Reading a nanobody interface on lysozyme

How does a protein grip a surface where oily side chains lie beside acids and amides? This mostly helical site on lysozyme poses that problem: its nonpolar groups invite close cover, while its polar groups need partners to replace any water they lose. The binder is a nanobody of 113 residues, numbered sequentially along the chain, as is the target. All structures and binding effects here are model predictions, and experiments might show otherwise.

Target sequence: MNIVDLIALFEGYRARAYHCSEGYPTIGYGKKLGPKGAPLDFYQLEVSERVAKFWLEEDIRELAPVANTLCPGLDGVRHGALISMVYQMGERGVKKFKKMLSALAAGDWQRAHDEALDSVWANQTPHRAQKTAIMLLTGEWPA

Starting nanobody: QVQLQESGGGLVQPGGSLRLSCAASGTNFSENAMGWYRQAPGKERELVASIRSRRIIYYAESVEGRFTISRDNVKNTLYLQMNSLKPEDTAMYYCRDFNTKSWGQGTQVTVSS

Backbone model:
């Protein structure tokens, strides 16, 4: 498994526009189309799964350096966990996880796991947060 | 020095049950996230379940609903209750202490007719 496949699993594929949990018009594998609350009637398009996955790959390539600046020197799985968090909440959102990032820099994987789950993010998206936190704890892709 | 000793493996028929135990010593057991891994022949070792606390438990999708991880912090023992066993559950099962990064020696579980 790789980070593209993991984020595709978390986001799910939708060929037509929908509102995400935060109320944004969204398509494909979690790609935002417009402002919060915008009517879906404004987004009368379809995207194939292949094209949606290509968009995701491009977005992830742009986010990999961002995740690396947040915590350099991580293994691929933990780096992927940060990429997934940046994709979901942006760089500013992930920067607020100061204790988690400090624990990651120190190689304190159990502390990083605990601090990731001690968050509003974990309460809002508990299944995604749990799978992400287990990646931080184990350094392994979730099964 | 940290020691993890697994037990409770064996041969069972499909649909059967086993309870694995892992006795821990030389560590602050109650403070550590613990887990069970398994490795089938020719496959990579995979996480089966982990427990941080009563409220923070993870299961692999392939075992959710059938396996139950638990711990006894007085006896410093980790458990895995395995129900509704299938042939694909056949593997060597290992205890893992995530904080000390220690492994046990493993206990064999074989599910066959």
């Amino acid at each position: 498994m790789n980070i593209v496949d993991l984020i595709a699993l978390f986001e799910g594929y939708r060929a037509r526009a929908y509102h995400c949990s935060e109320g944004y018009p969204t398509i494909g594998y979690g790609k935002k189309l417009g402002p919060k609350g915008a009517p879906l009637d404004f987004y009368q398009l379809e995207v194939s799964e292949r094209v949606a996955k290509f968009w995701l790959e491009e977005d992830i390539r742009e986010l990999a350096p961002v995740a690396n600046t947040l915590c350099p020197g991580l293994d691929g799985v933990r780096h992927g966990a940060l990429i997934s968090m940046v994709y979901q909440m942006g760089e500013r959102g992930v920067k607020k996880f100061k204790k988690m990032l400090s624990a990651l820099a120190a190689g304190d994987w159990q502390r990083a796991h605990d601090e990731a789950l001690d968050s509003v993010w974990a309460n809002q998206t508990p299944h995604r947060a749990q799978k992400t936190a287990i990646m931080l704890l184990t350094g392994e892709w979730p099964a | 020095q940290v020691q993890l000793q697994e037990s409770g493996g064996g041969l069972v028929q499909p649909g059967g049950s086993l309870r694995l135990s892992c006795a821990a010593s030389g560590t602050n057991f109650s403070e550590n996230a613990m887990g069970w891994y398994r490795q089938a022949p020719g496959k990579e070792r995979e996480l089966v379940a982990s427990i941080r606390s009563r409220r923070i438990i993870y299961y692999a999708e392939s075992v959710e609903g059938r396996f139950t991880i638990s711990r006894d912090n007085v006896k410093n023992t980790l458990y895995l209750q395995m129900n509704s066993l299938k042939p694909e559950d056949t593997a060597m099962y290992y205890c893992r202490d995530f904080n000390t990064k220690s492994w046990g020696q493993g206990t064999q579980v074989t599910v066959s007719s």

Each candidate makes one substitution in the best design so far and is compared with it.

Q: The nanobody's Y58, in the CDR2 loop, rests on the target's I134 and hydrogen bonds to the backbone of target A143. What does Y to N at position 58 do?

A: It is predicted to be very harmful, and no reliable binding pose emerges. Asparagine can form hydrogen bonds, but it probably lacks the reach and broad face to cover I134.

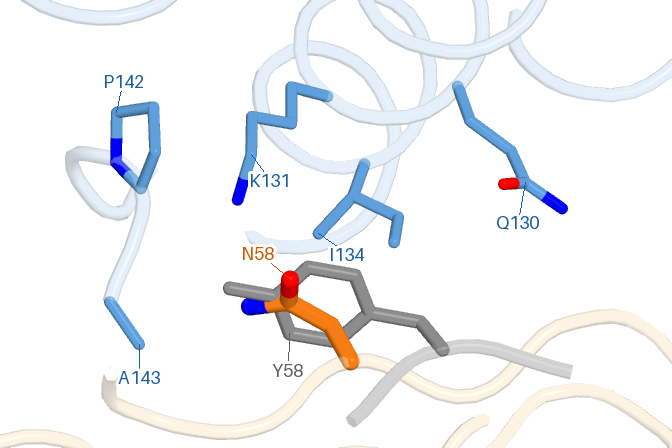
Y to N at position 58 near target Q130, I134 and A143, with the old side chain gray, the new one orange and target residues blue. These views use one predicted model apiece and draw its polar contacts as dashes; some don't hold up in repeat predictions, and the text doesn't count them.

Q: In CDR2, R52 lies against the target's Q110, H113 and D114, forming a salt bridge with D114. How does R to H at position 52 fare?

A: The prediction is strongly harmful. Histidine touches and hydrogen bonds to D114 but leaves Q110 and H113. Elsewhere, binder I56 gains target H113 and binder R96 pairs with target E140, while binder I57 and N99 lose contacts. The rigid ring may fit this spot poorly.

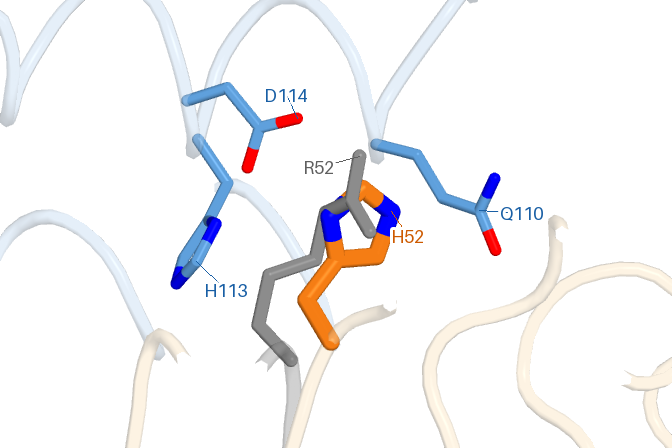
R to H at position 52, with target Q110, H113 and D114.

Q: F98, in CDR3, covers the target's L137 and T138. What follows from F to L at position 98?

A: This is predicted to do great harm, leaving the binder's placement uncertain. Leucine is also hydrophobic, but perhaps cannot span the patch as a flat ring does.

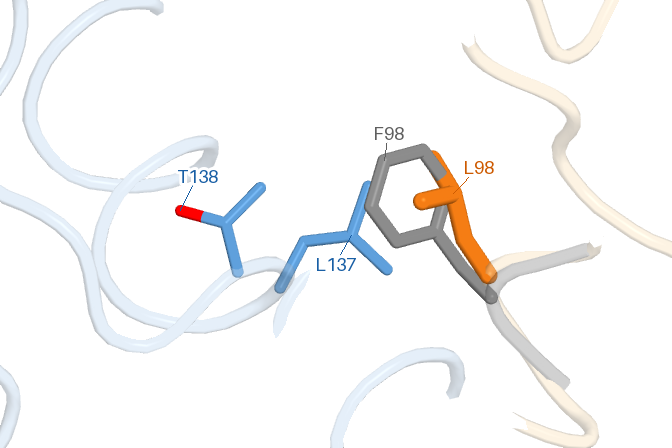
F to L at position 98, overlaid on the earlier pose beside target L137 and T138.

Q: R55 in CDR2 has no lasting contact with the target. What about R to D at position 55?

A: The substitution is predicted to be very harmful. Aspartate makes no lasting contact either, and the framework's Y37 loses its hydrogen bond to target E140. Direct contacts explain little, though reversing a charge near an acidic surface could be unfavorable.

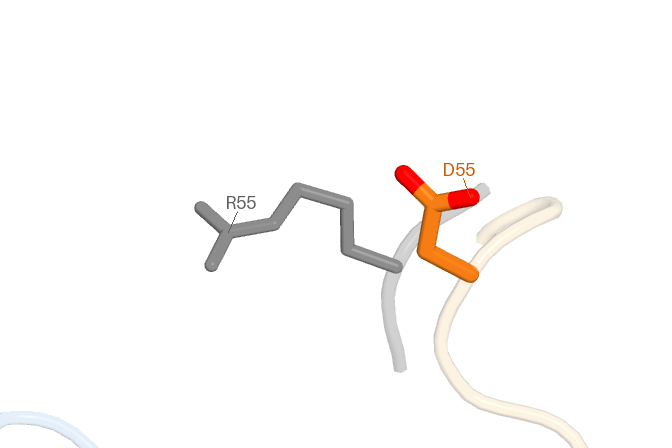
R to D at position 55, with no target residue close enough to draw.

Q: S50, in CDR2, only grazes the target's I134. What happens with S to F at position 50?

A: Severe harm is predicted, and the complex has no dependable arrangement. A light contact need not mean spare room, and the ring probably crowds the interface.

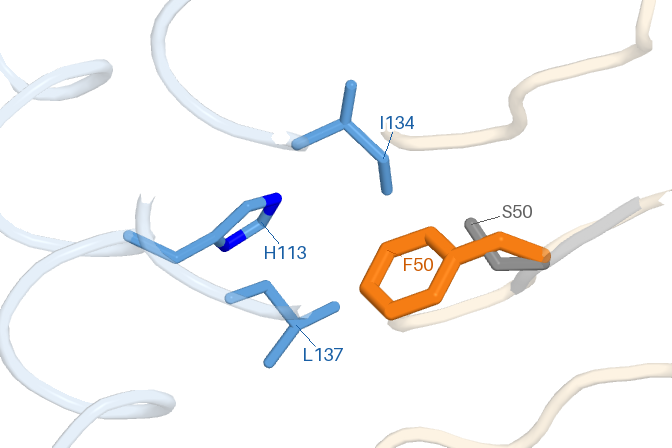
S to F at position 50, overlaid on the earlier pose near target H113, I134 and L137.

Q: Consider again R52, with its contacts to target Q110, H113 and D114. What does R to P at position 52 bring?

A: It is predicted to be highly harmful, with no trustworthy pose. Proline offers D114 no hydrogen bond donor and may also distort the loop's backbone.

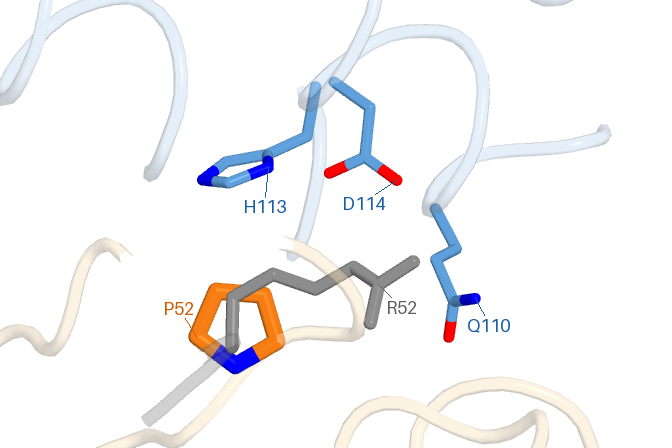
R to P at position 52, with target Q110, H113 and D114.

Q: K101 in CDR3 just brushes the target's G107 and W109. How does K to L at position 101 turn out?

A: The model finds it very harmful and cannot place the binder with confidence. Such faint contacts do not explain the result, although the lost positive charge might matter.

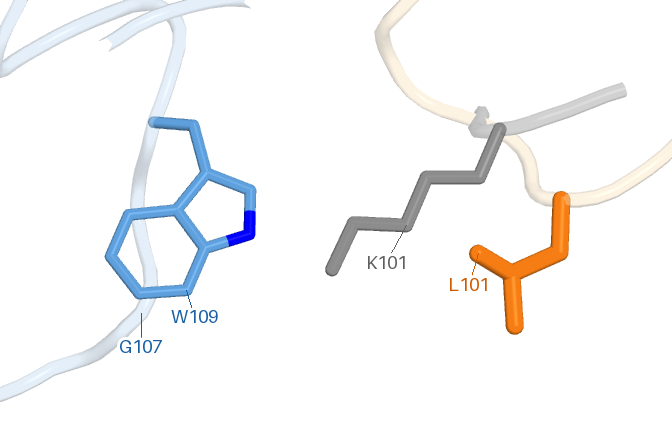
K to L at position 101, overlaid on the earlier pose near target G107 and W109.

Q: Return to S50, at the edge of target I134. What is the effect of S to E at position 50?

A: The predicted effect is strongly harmful. Glutamate hydrogen bonds to target H113, but the nanobody now sits differently. The original arrangement probably cannot accommodate a longer, charged side chain, so this new bond belongs to a less favored pose.

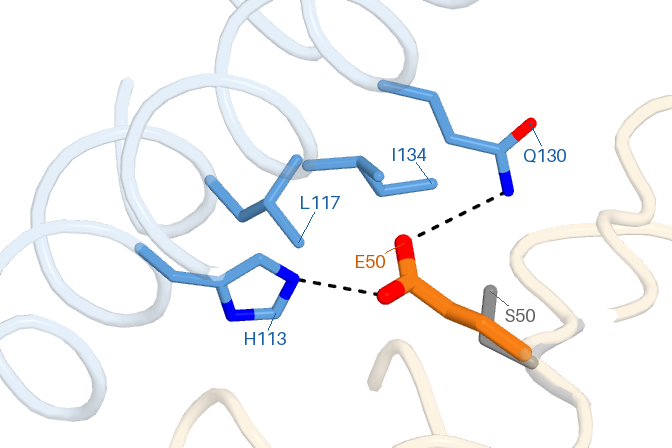
S to E at position 50, with the old binder overlaid on the new pose near target H113, L117, Q130 and I134.

Q: With F98 lying across target L137 and T138, what comes of F to I at position 98?

A: This candidate's substitution is predicted to be very harmful, and no convincing pose is found. Isoleucine and leucine give the same result, suggesting that aromatic size and shape matter beyond simple hydrophobicity.

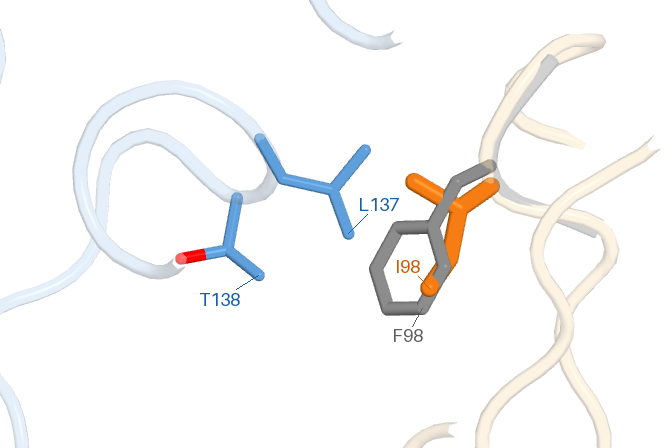
F to I at position 98, overlaid on the earlier pose beside target L137 and T138.

Q: N99 in CDR3 leans on the target's Q110. How does N to H at position 99 compare?

A: It is predicted to be harmful, though less so than the earlier substitutions. Histidine still meets Q110. Framework L47 gains contact with target T138, while binder Y37 loses its hydrogen bond to target E140, hinting that the ring shifts how the nanobody sits.

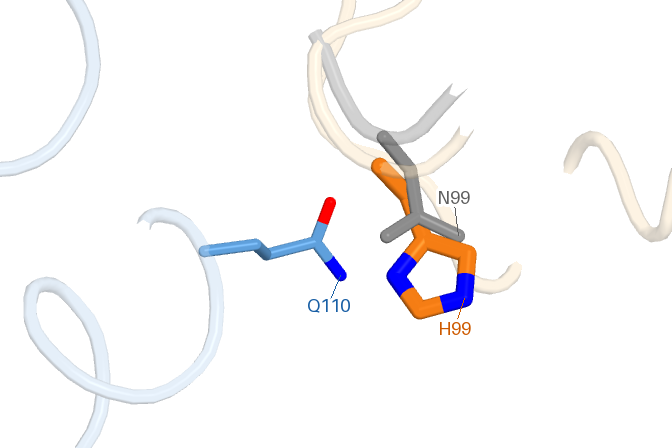
N to H at position 99, with target Q110.

Q: Y58 covers target I134 and reaches the backbone of A143. What does Y to R at position 58 do?

A: Great harm is predicted, and the pose becomes unreliable. Arginine has the length that asparagine lacks, so reach alone seems insufficient. Neither offers I134 an aromatic face.

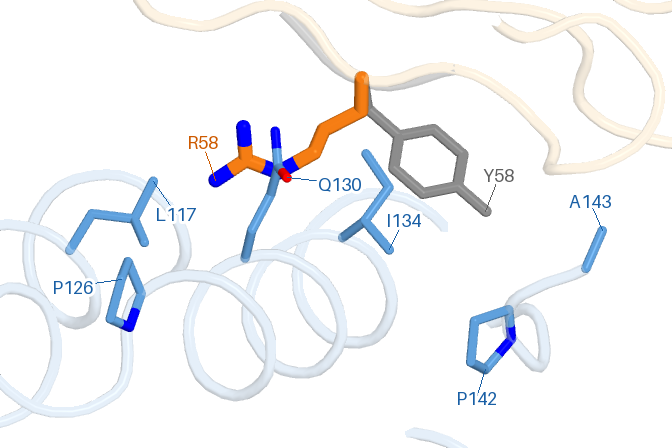
Y to R at position 58, overlaid on the earlier pose near target Q130, I134 and A143.

Q: I57 in CDR2 uses its backbone to hydrogen bond to the target's Q130. What about I to T at position 57?

A: This is predicted to be helpful, and the candidate becomes the best design so far. The backbone bond remains, while binder N99 eases away from target Q110. No new contact explains the gain. Threonine keeps isoleucine's branched shape and may better suit a position exposed to water.

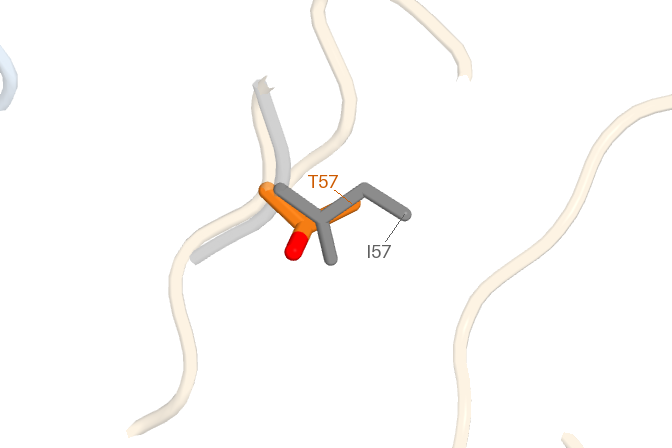
I to T at position 57, with no target residue close enough to draw.

Q: In the design carrying T57, R52 still touches target Q110 and H113 and forms its salt bridge with D114. How does R to T at position 52 fare?

A: The prediction is that it helps, so T52 is carried forward with T57. Threonine fits against Q110 and D114 and hydrogen bonds to D114. Binder A33 packs against Q110, and binder S53 gains backbone and side-chain hydrogen bonds to it. Meanwhile, T57 loses its bond to target Q130, and Y58 its bond to target A143.

A compact donor may let the loop settle closer to Q110. Histidine also bonded to D114, in the earlier background, so size and shape probably matter along with the bond.

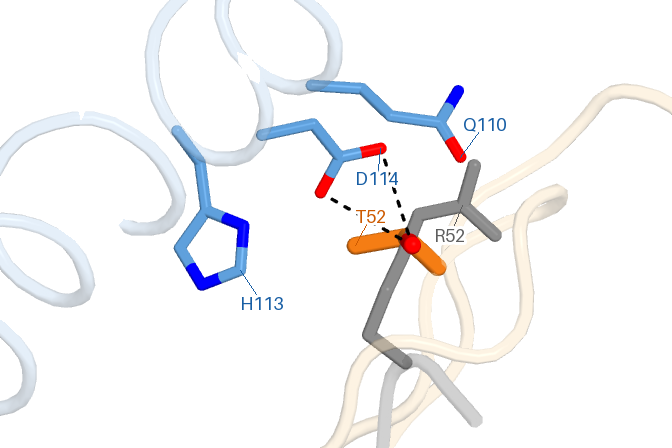
R to T at position 52, with target Q110, H113 and D114.

Q: S50 now lightly touches both I134 and L137 on the target. What follows from S to L at position 50?

A: It is predicted to be very harmful. Leucine does pack against L137, but binder L47 loses target I134, and binder T52 loses both its packing and its hydrogen bond with target D114. As with phenylalanine and glutamate, extra bulk seems to displace the surrounding interface.

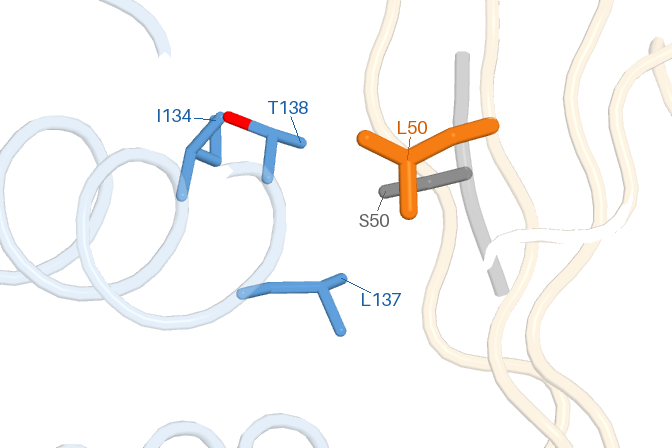
S to L at position 50, with target I134, L137 and T138.

Q: N99 by now scarcely reaches target Q110. What does N to K at position 99 change?

A: The substitution is predicted to be harmless, but with no clear benefit it is not kept. Lysine has no persistent target contact. Its flexible chain can probably turn toward water, which histidine's ring may have done less easily.

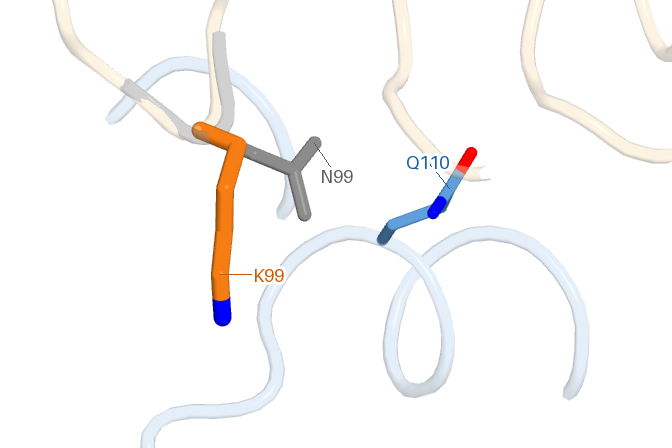
N to K at position 99, with target Q110.

Q: In the best design so far, R54 of CDR2 forms a salt bridge with the target's E115. What happens with R to N at position 54?

A: A large harmful effect is predicted. Asparagine hydrogen bonds to target D114 instead, and binder R96 gains a salt bridge with target E140. These apparently fail to make up for losing a long, positive side chain beside the acids D114 and E115.

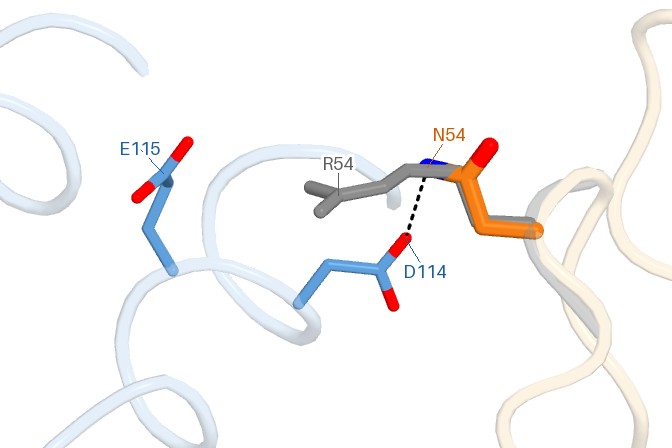
R to N at position 54, with target D114 and E115.

Q: I56 in CDR2 sits against the target's H113 and D114. How does I to L at position 56 turn out?

A: It is predicted to be harmless, leaving the best design so far unchanged. Leucine keeps D114 and trades H113 for target L117. Either hydrophobic shape seems able to cover this part of the helix.

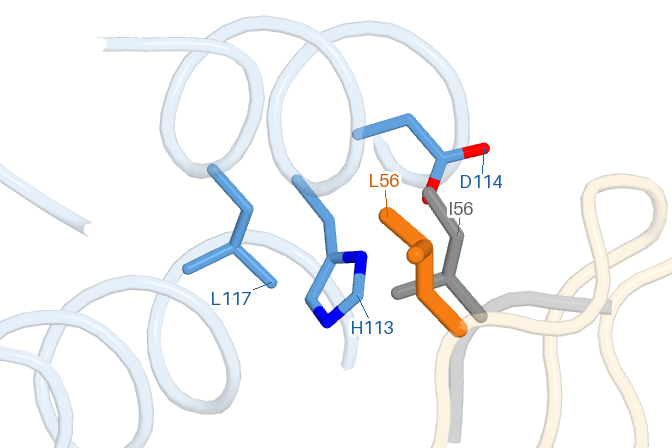
I to L at position 56, with target H113, D114 and L117.

Q: A33, in CDR1, nestles against the target's Q110 and L137. What is the effect of A to V at position 33?

A: The model predicts it to be very harmful and gives no credible pose. Alanine's methyl group probably fills the available space already, leaving no room for valine's branch.

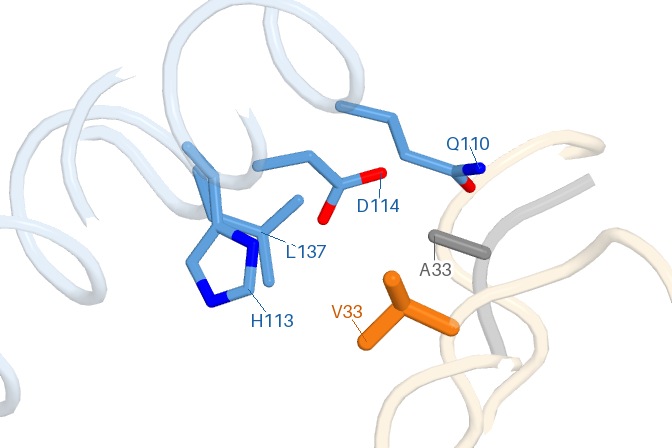
A to V at position 33, with target Q110, H113, D114 and L137.

The best design overall carries two substitutions, I to T at position 57 and R to T at position 52. It is predicted to be much better than the starting nanobody, and its interface is modelled with confidence.

Final nanobody: QVQLQESGGGLVQPGGSLRLSCAASGTNFSENAMGWYRQAPGKERELVASITSRRITYYAESVEGRFTISRDNVKNTLYLQMNSLKPEDTAMYYCRDFNTKSWGQGTQVTVSS

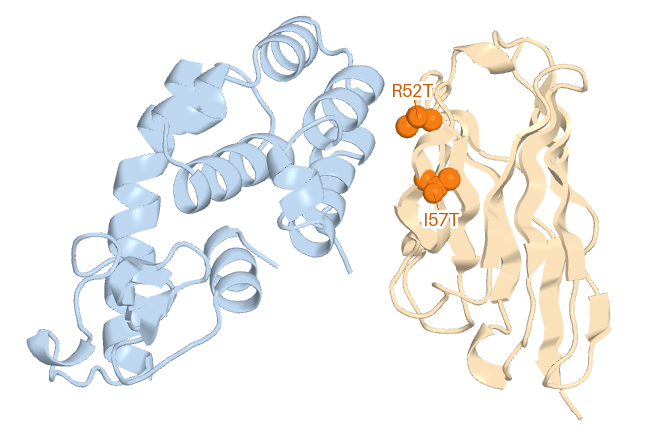
The whole final complex, with the target pale blue, the binder pale orange and the side chains that differ from the start as orange spheres.

What, then, does this target want? Over its patch of I134, L137 and T138, the predictions favor aromatic cover from binder Y58 and F98, supported by L47. Tyrosine's ring seems more important than its bond to target A143, which the final design lacks. Positions 33 and 50 appear to need small side chains, alanine and serine.

On the polar side, the predictions favor a compact hydrogen bond donor at position 52 for target D114, arginine at 54 for target E115, and isoleucine or leucine at 56. Binder E31 and S53 hydrogen bond to target Q110, and binder Y37 to target E140, though these positions go untested. Threonine is preferred to isoleucine at 57, and lysine is tolerated at 99.

The predictions argue against adding bulk at 33 or 50, removing the rings at 58 or 98, and placing histidine or proline at 52 or histidine at 99. They also favor keeping binder R55 and K101, even though these make little or no direct contact.